The starting design is a nanobody that sits against a largely helical stretch of its target, an Arc-like DNA binding domain-containing protein from Acetobacter.

Target sequence: MSNSESQLHVRVPARLKAEIESAAKASGRSMNAEIVYRLESGIPDDSPGLRFLKEEAAELEFQIDGLKRERAEQSAQVKDYEKIGGDLVASAILRMEIRATTARLVEAESRLRRIRRVIDGC

Starting nanobody: DVQLVESGGGVVQPGGSLRLSCVASGYPFGIRIAGWYRQAPGKEREKVAHIVSSGLITYADSAKGRFTISRDESKNTVYLQMNSLRPEDTAAYYCRAIFRGNGVSYWGQGTLVTVSS

Residues are numbered sequentially along each chain, not by an antibody scheme. The nanobody's three binding loops, CDR1, CDR2 and CDR3, meet a target helix bearing Glu73, Gln77, Asp80, Tyr81, Lys83 and Ile84, while CDR2 also reaches Ala90 and Leu94 on the next helix. Every structure and binding outcome here is a computer prediction, not a measurement.

Q: Arg32, in the binder's CDR1, forms salt bridges with the target's Glu73 and Asp80 and lies against Ala76 and Gln77. Could R32K weaken the interaction?

A: Yes, it is predicted to weaken it, and the variant has no reliable placement on the target. Lysine keeps the positive charge, but its single amino group probably cannot span both acids as arginine's broad guanidinium group does.

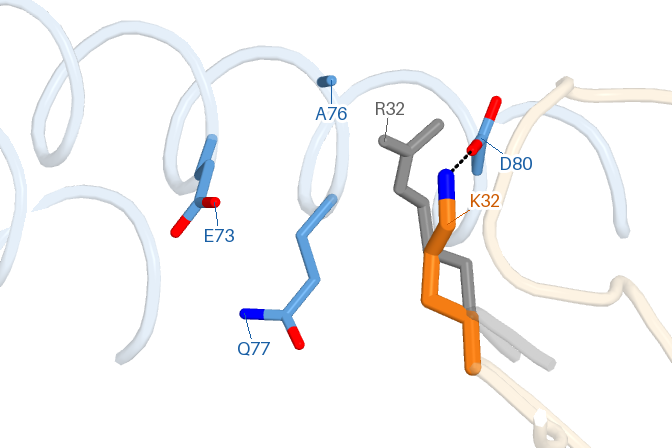
R32K beside Glu73, Ala76, Gln77 and Asp80, with the old side chain gray, the new one orange and the target's residues blue. The close-ups each come from a single predicted structure, whose polar contacts are dashed; the discussion ignores those that don't recur across predictions.

Q: Leu56, in CDR2, rests on the target's Ala90 and Leu94. Does L56V help or hurt?

A: It hurts predicted binding and leaves the docking uncertain. Valine is also hydrophobic, but it is shorter and may not reach this patch.

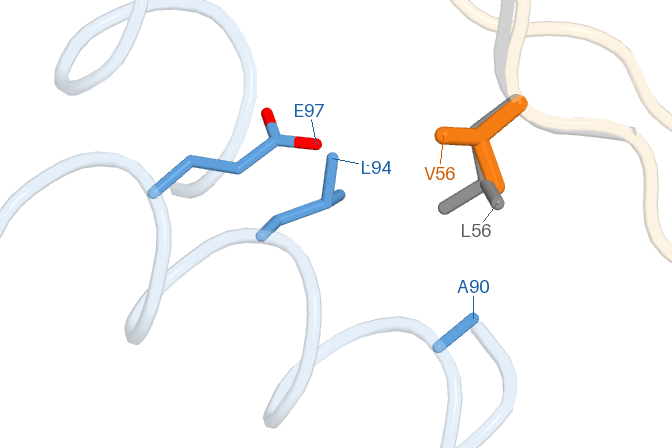
L56V overlaid on the earlier pose, near the target's Ala90, Leu94 and Glu97.

Q: Would R32I, replacing the arginine that bridges the target's Glu73 and Asp80, tighten or loosen the grip?

A: Loosen it, according to the model, which finds no dependable binding mode. Isoleucine could offer nonpolar contact, but it has no charge to pair with either acid.

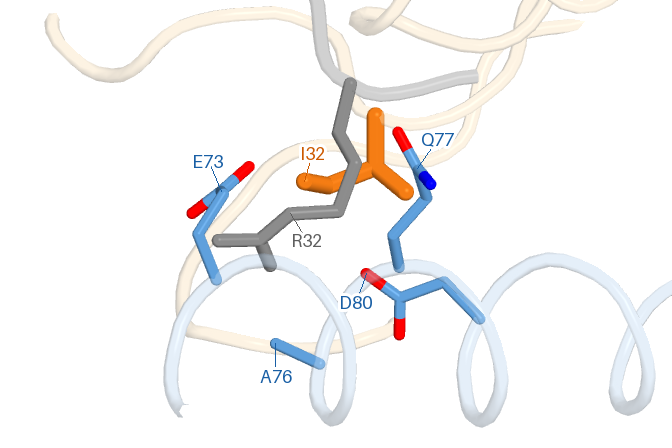
R32I overlaid on the earlier pose, near the target's Glu73, Ala76, Gln77 and Asp80.

Q: Thr58, in CDR2, hydrogen-bonds to the target's Tyr81. How would you summarise the binding consequence of T58S?

A: Reduced binding is predicted, with no clear position on the target. Serine retains a hydroxyl, so the hydrogen bond alone does not explain this. Threonine's methyl group may help hold that hydroxyl in place.

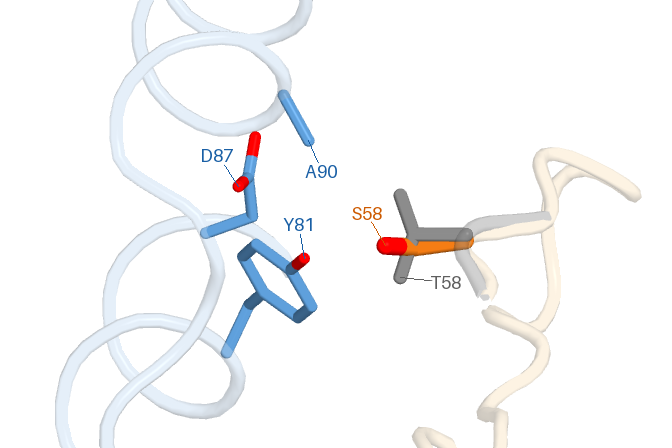
T58S overlaid on the earlier pose, near the target's Tyr81, Asp87 and Ala90.

Q: Could L56F, at the leucine touching the target's Ala90 and Leu94, weaken the interaction?

A: Yes, it likely weakens it, and the modelled arrangement is unreliable. Both a smaller and a larger hydrophobic residue fall short of leucine, which suggests that shape matters here.

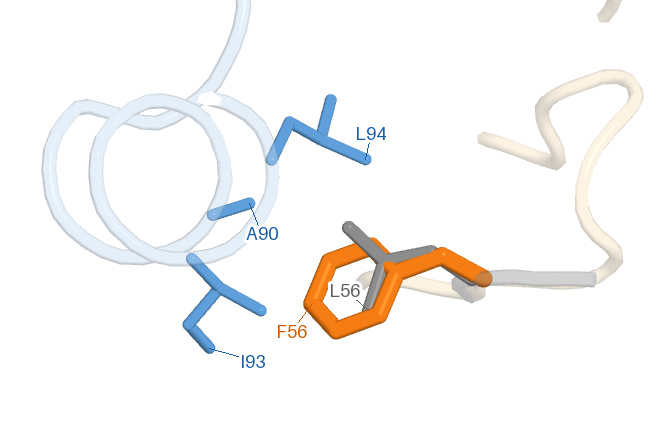
L56F overlaid on the earlier pose, near the target's Ala90, Ile93 and Leu94.

Q: Arg96, in CDR3, leans against the target's Ile84. Does R96Y help or hurt?

A: It is predicted to hurt, and the variant does not dock convincingly. Tyrosine can make nonpolar contacts too, so the reason is unclear. A rigid ring may fit less well than arginine's flexible chain.

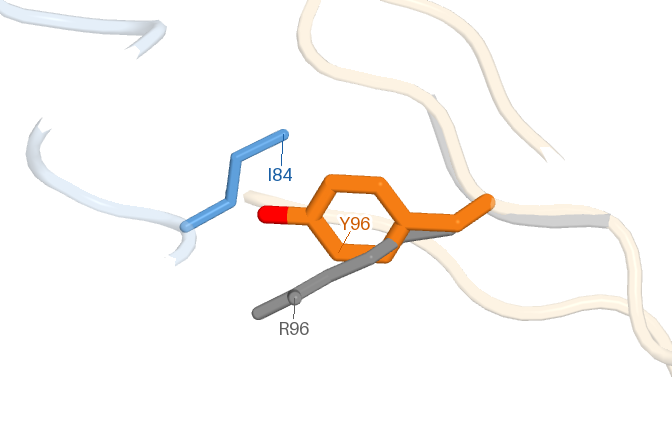
R96Y overlaid on the earlier pose, near the target's Ile84.

Q: Would T58F, at the threonine hydrogen-bonded to the target's Tyr81, tighten or loosen the grip?

A: The prediction is a looser grip, with no settled orientation. Phenylalanine gives up the hydroxyl and adds bulk. Taken with the serine result, this suggests that the site suits threonine's combination of hydroxyl and compact branched shape.

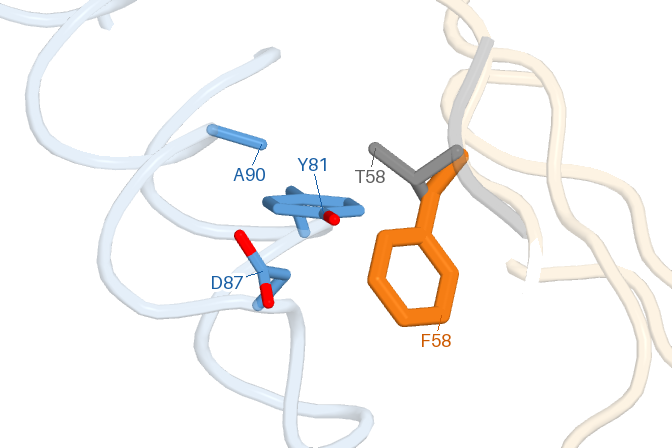
T58F overlaid on the earlier pose, near the target's Tyr81, Asp87 and Ala90.

Q: How would you summarise the binding consequence of R32F, which puts an aromatic ring in place of the arginine paired with the target's Glu73 and Asp80?

A: Predicted binding is reduced, and the complex is poorly defined. The ring's broad surface apparently cannot make up for the lost salt bridges.

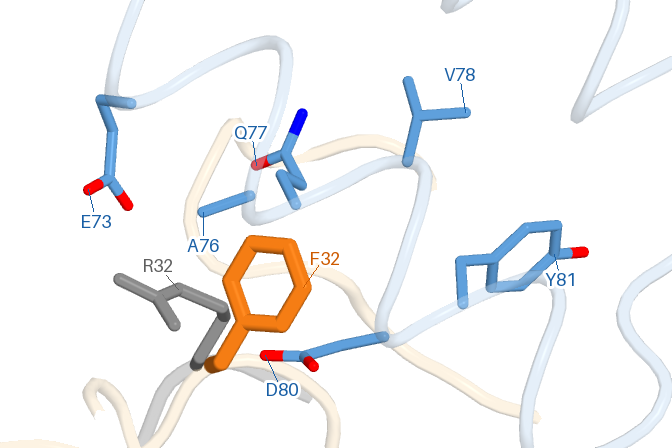
R32F overlaid on the earlier pose, near target residues including Glu73, Gln77, Asp80 and Tyr81.

Q: Could R32P, at that same arginine between the target's Glu73 and Asp80, weaken the interaction?

A: Yes, weaker binding is expected, without a trustworthy placement. Proline removes the charge and may also distort CDR1. What all four replacements lack is the guanidinium group, which is probably the feature this site needs.

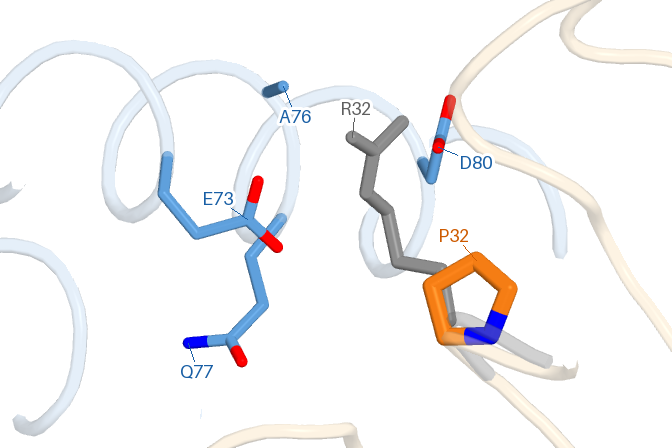
R32P overlaid on the earlier pose, near the target's Glu73, Ala76, Gln77 and Asp80.

Q: Gly103, in CDR3, makes a backbone hydrogen bond to the target's Lys83. Does G103Y help or hurt?

A: It hurts in the prediction, and how the variant would sit is uncertain. A large ring may crowd a place where the loop's backbone comes close to the target helix.

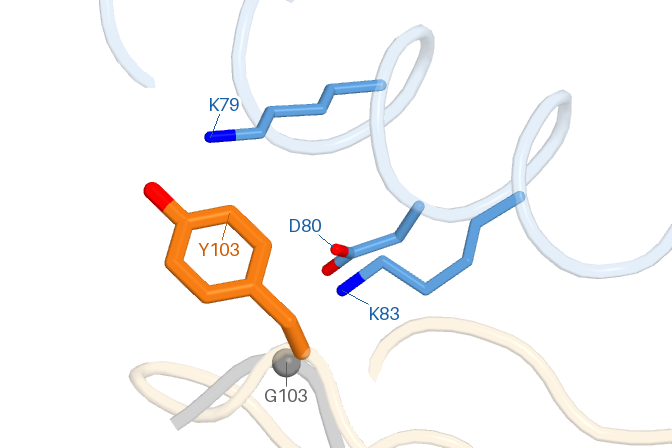
G103Y overlaid on the earlier pose, near the target's Lys79, Asp80 and Lys83.

Q: Would G103S, at the same glycine bonded through its backbone to the target's Lys83, tighten or loosen the grip?

A: Tighten it, the model predicts. Ser103 keeps the backbone bond to Lys83 and adds a hydrogen bond to the target's Asp80. Serine seems small enough to fit while offering the acid a hydroxyl. This variant becomes the best design so far, and G103S is carried forward.

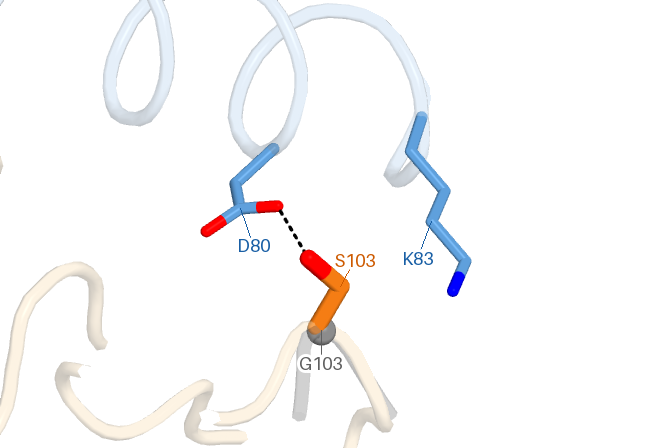
G103S beside the target's Asp80 and Lys83.

Q: In the best design so far, Ile33 of CDR1 touches the target's Asp80 and Tyr81. How would you summarise the binding consequence of I33T?

A: Predicted binding is greatly reduced, and no credible docking emerges. Threonine is branched like isoleucine, but it likely brings a polar hydroxyl into a spot that favors nonpolar contact with the tyrosine ring.

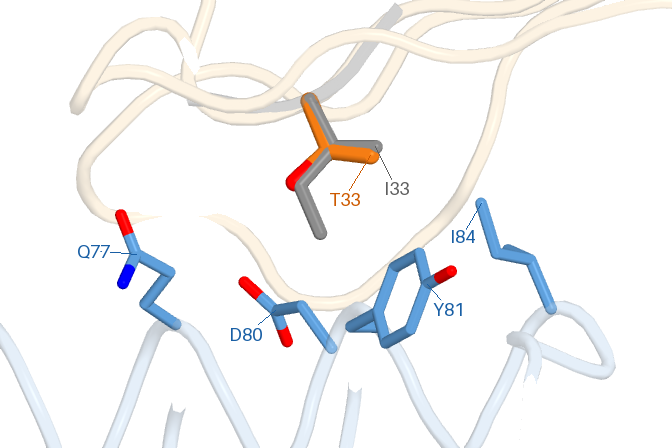
I33T overlaid on the earlier pose, near the target's Gln77, Asp80, Tyr81 and Ile84.

Q: Could I33V, shortening that same isoleucine beside the target's Asp80 and Tyr81, weaken the interaction?

A: Unlikely; it is predicted to strengthen it. Val33 touches Asp80 and Tyr81 and regains the contact with the target's Ile84 that isoleucine had in the starting design. Elsewhere, the binder's His50 gains a hydrogen bond to the backbone of Ile84, and its Ile98 now meets the target's Lys83.

The smaller side chain may let the surfaces settle closer. Valine and threonine are nearly the same size, so their opposite outcomes point to polarity as threonine's problem. I33V joins G103S in the best design so far.

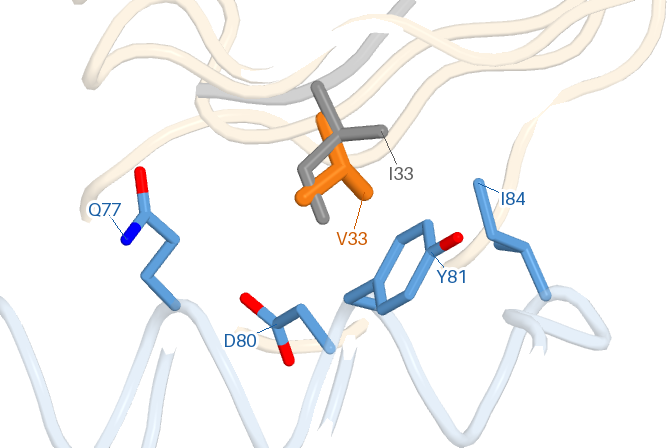
I33V beside the target's Gln77, Asp80, Tyr81 and Ile84.

Q: The binder's Ser103 hydrogen-bonds to the target's Asp80 and, through its backbone, to Lys83. Does S103Y help or hurt?

A: It hurts predicted binding badly and leaves the placement in doubt. Tyrosine has a hydroxyl too, but carries it much farther from the backbone. Having now fared worse than both glycine and serine, it is probably too bulky here.

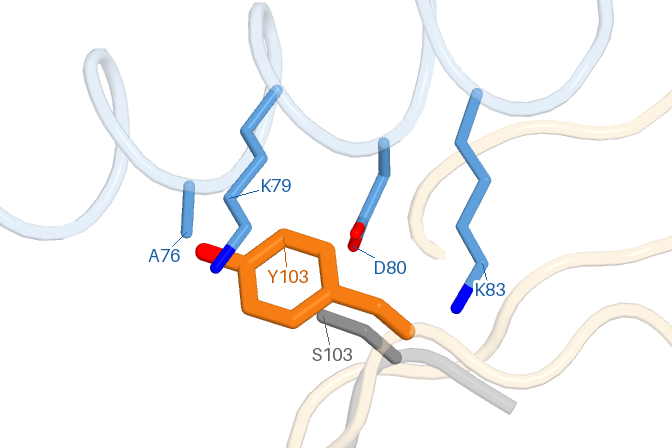
S103Y overlaid on the earlier pose, near the target's Ala76, Lys79, Asp80 and Lys83.

Q: The binder's Leu56 now nestles against the target's Ala90, Ile93 and Leu94. Would L56R tighten or loosen the grip?

A: Loosen it sharply, by prediction, with no reliable bound arrangement. A long, charged side chain is likely a poor match for this hydrophobic patch, where even nonpolar substitutes do less well than leucine.

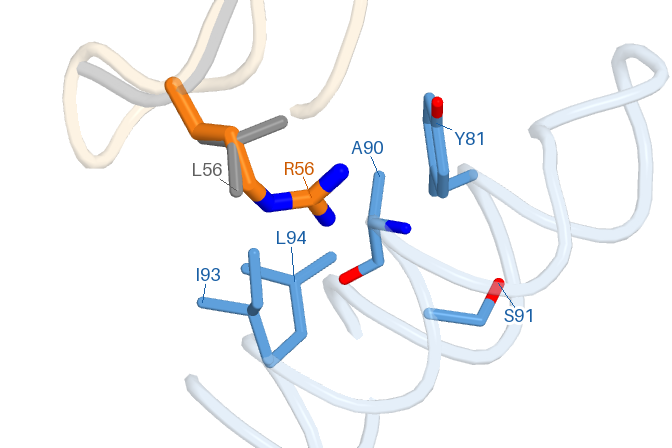
L56R overlaid on the earlier pose, near target residues including Tyr81, Ala90, Ile93 and Leu94.

Q: Ser105, in CDR3, only grazes the target's Ile84. How would you summarise the binding consequence of S105F?

A: Much reduced binding is expected, and the model cannot place the variant with confidence. Losing so slight a contact does not explain the drop. The ring may crowd Ile84 or change the shape of CDR3.

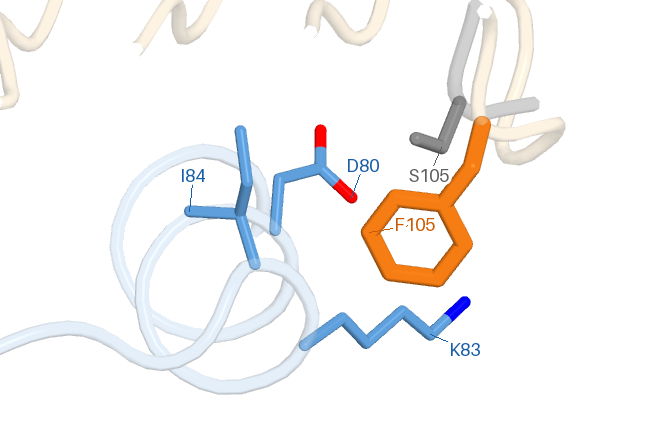
S105F beside the target's Asp80, Lys83 and Ile84.

Q: Ser54, in CDR2, hydrogen-bonds to the target's Gln77 through both backbone and side chain. Could S54N weaken the interaction?

A: Unlikely; the model says it should strengthen it. Asn54 gives up those bonds but still lies against Gln77, and it forms a hydrogen bond to the target's Glu97. The binder's Leu56 also loses touch with the target's Ile93. Asparagine's longer reach lets it link the two target helices, which may outweigh these losses. S54N is kept.

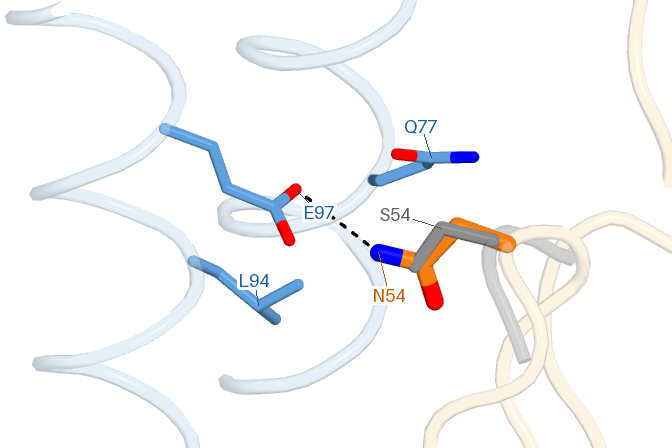
S54N beside the target's Gln77, Leu94 and Glu97.

The best design overall carries I33V/S54N/G103S. Its predicted binding is far better than that of the starting design, although the modelled interface is only moderately certain.

Final nanobody: DVQLVESGGGVVQPGGSLRLSCVASGYPFGIRVAGWYRQAPGKEREKVAHIVSNGLITYADSAKGRFTISRDESKNTVYLQMNSLRPEDTAAYYCRAIFRGNSVSYWGQGTLVTVSS

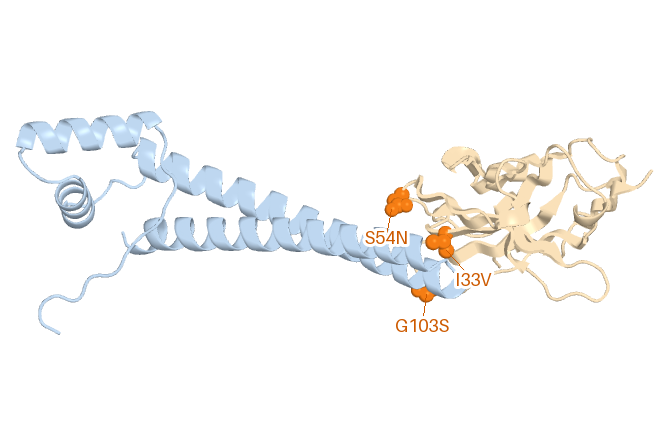
The whole final complex, with the target pale blue, the binder pale orange and the side chains that differ from the start as orange spheres.

Against this target, the predictions favor a binder that serves both the acids and the nonpolar surface of the helices. The target's Glu73 and Asp80 are best met by arginine at binder position 32, with Arg100 also pairing with Glu73. Small polar residues add hydrogen bonds: Ser103 to the target's Asp80 and Lys83, Asn54 to Glu97, Thr58 to Tyr81 and Ser53 to Gln77.

Around the target's Tyr81 and Ile84, the predictions favor a compact nonpolar valine at position 33 and keeping Arg96. The binder's His50, Val52 and Ile98 complete this surface, and His50 and the framework residue Tyr37 hydrogen-bond to the backbone of Ile84, though these four positions remain untested. The target's Ala90 and Leu94 suit leucine at position 56.

The predictions argue against replacing Arg32, even with lysine, against trimming Leu56 or Thr58, and against threonine at 33 or arginine at 56. They also disfavor aromatic rings at every binder position where one is tried: 32, 56, 58, 96, 103 and 105. The predicted gains all come from modest changes in side-chain size that keep the central contacts and add new ones nearby.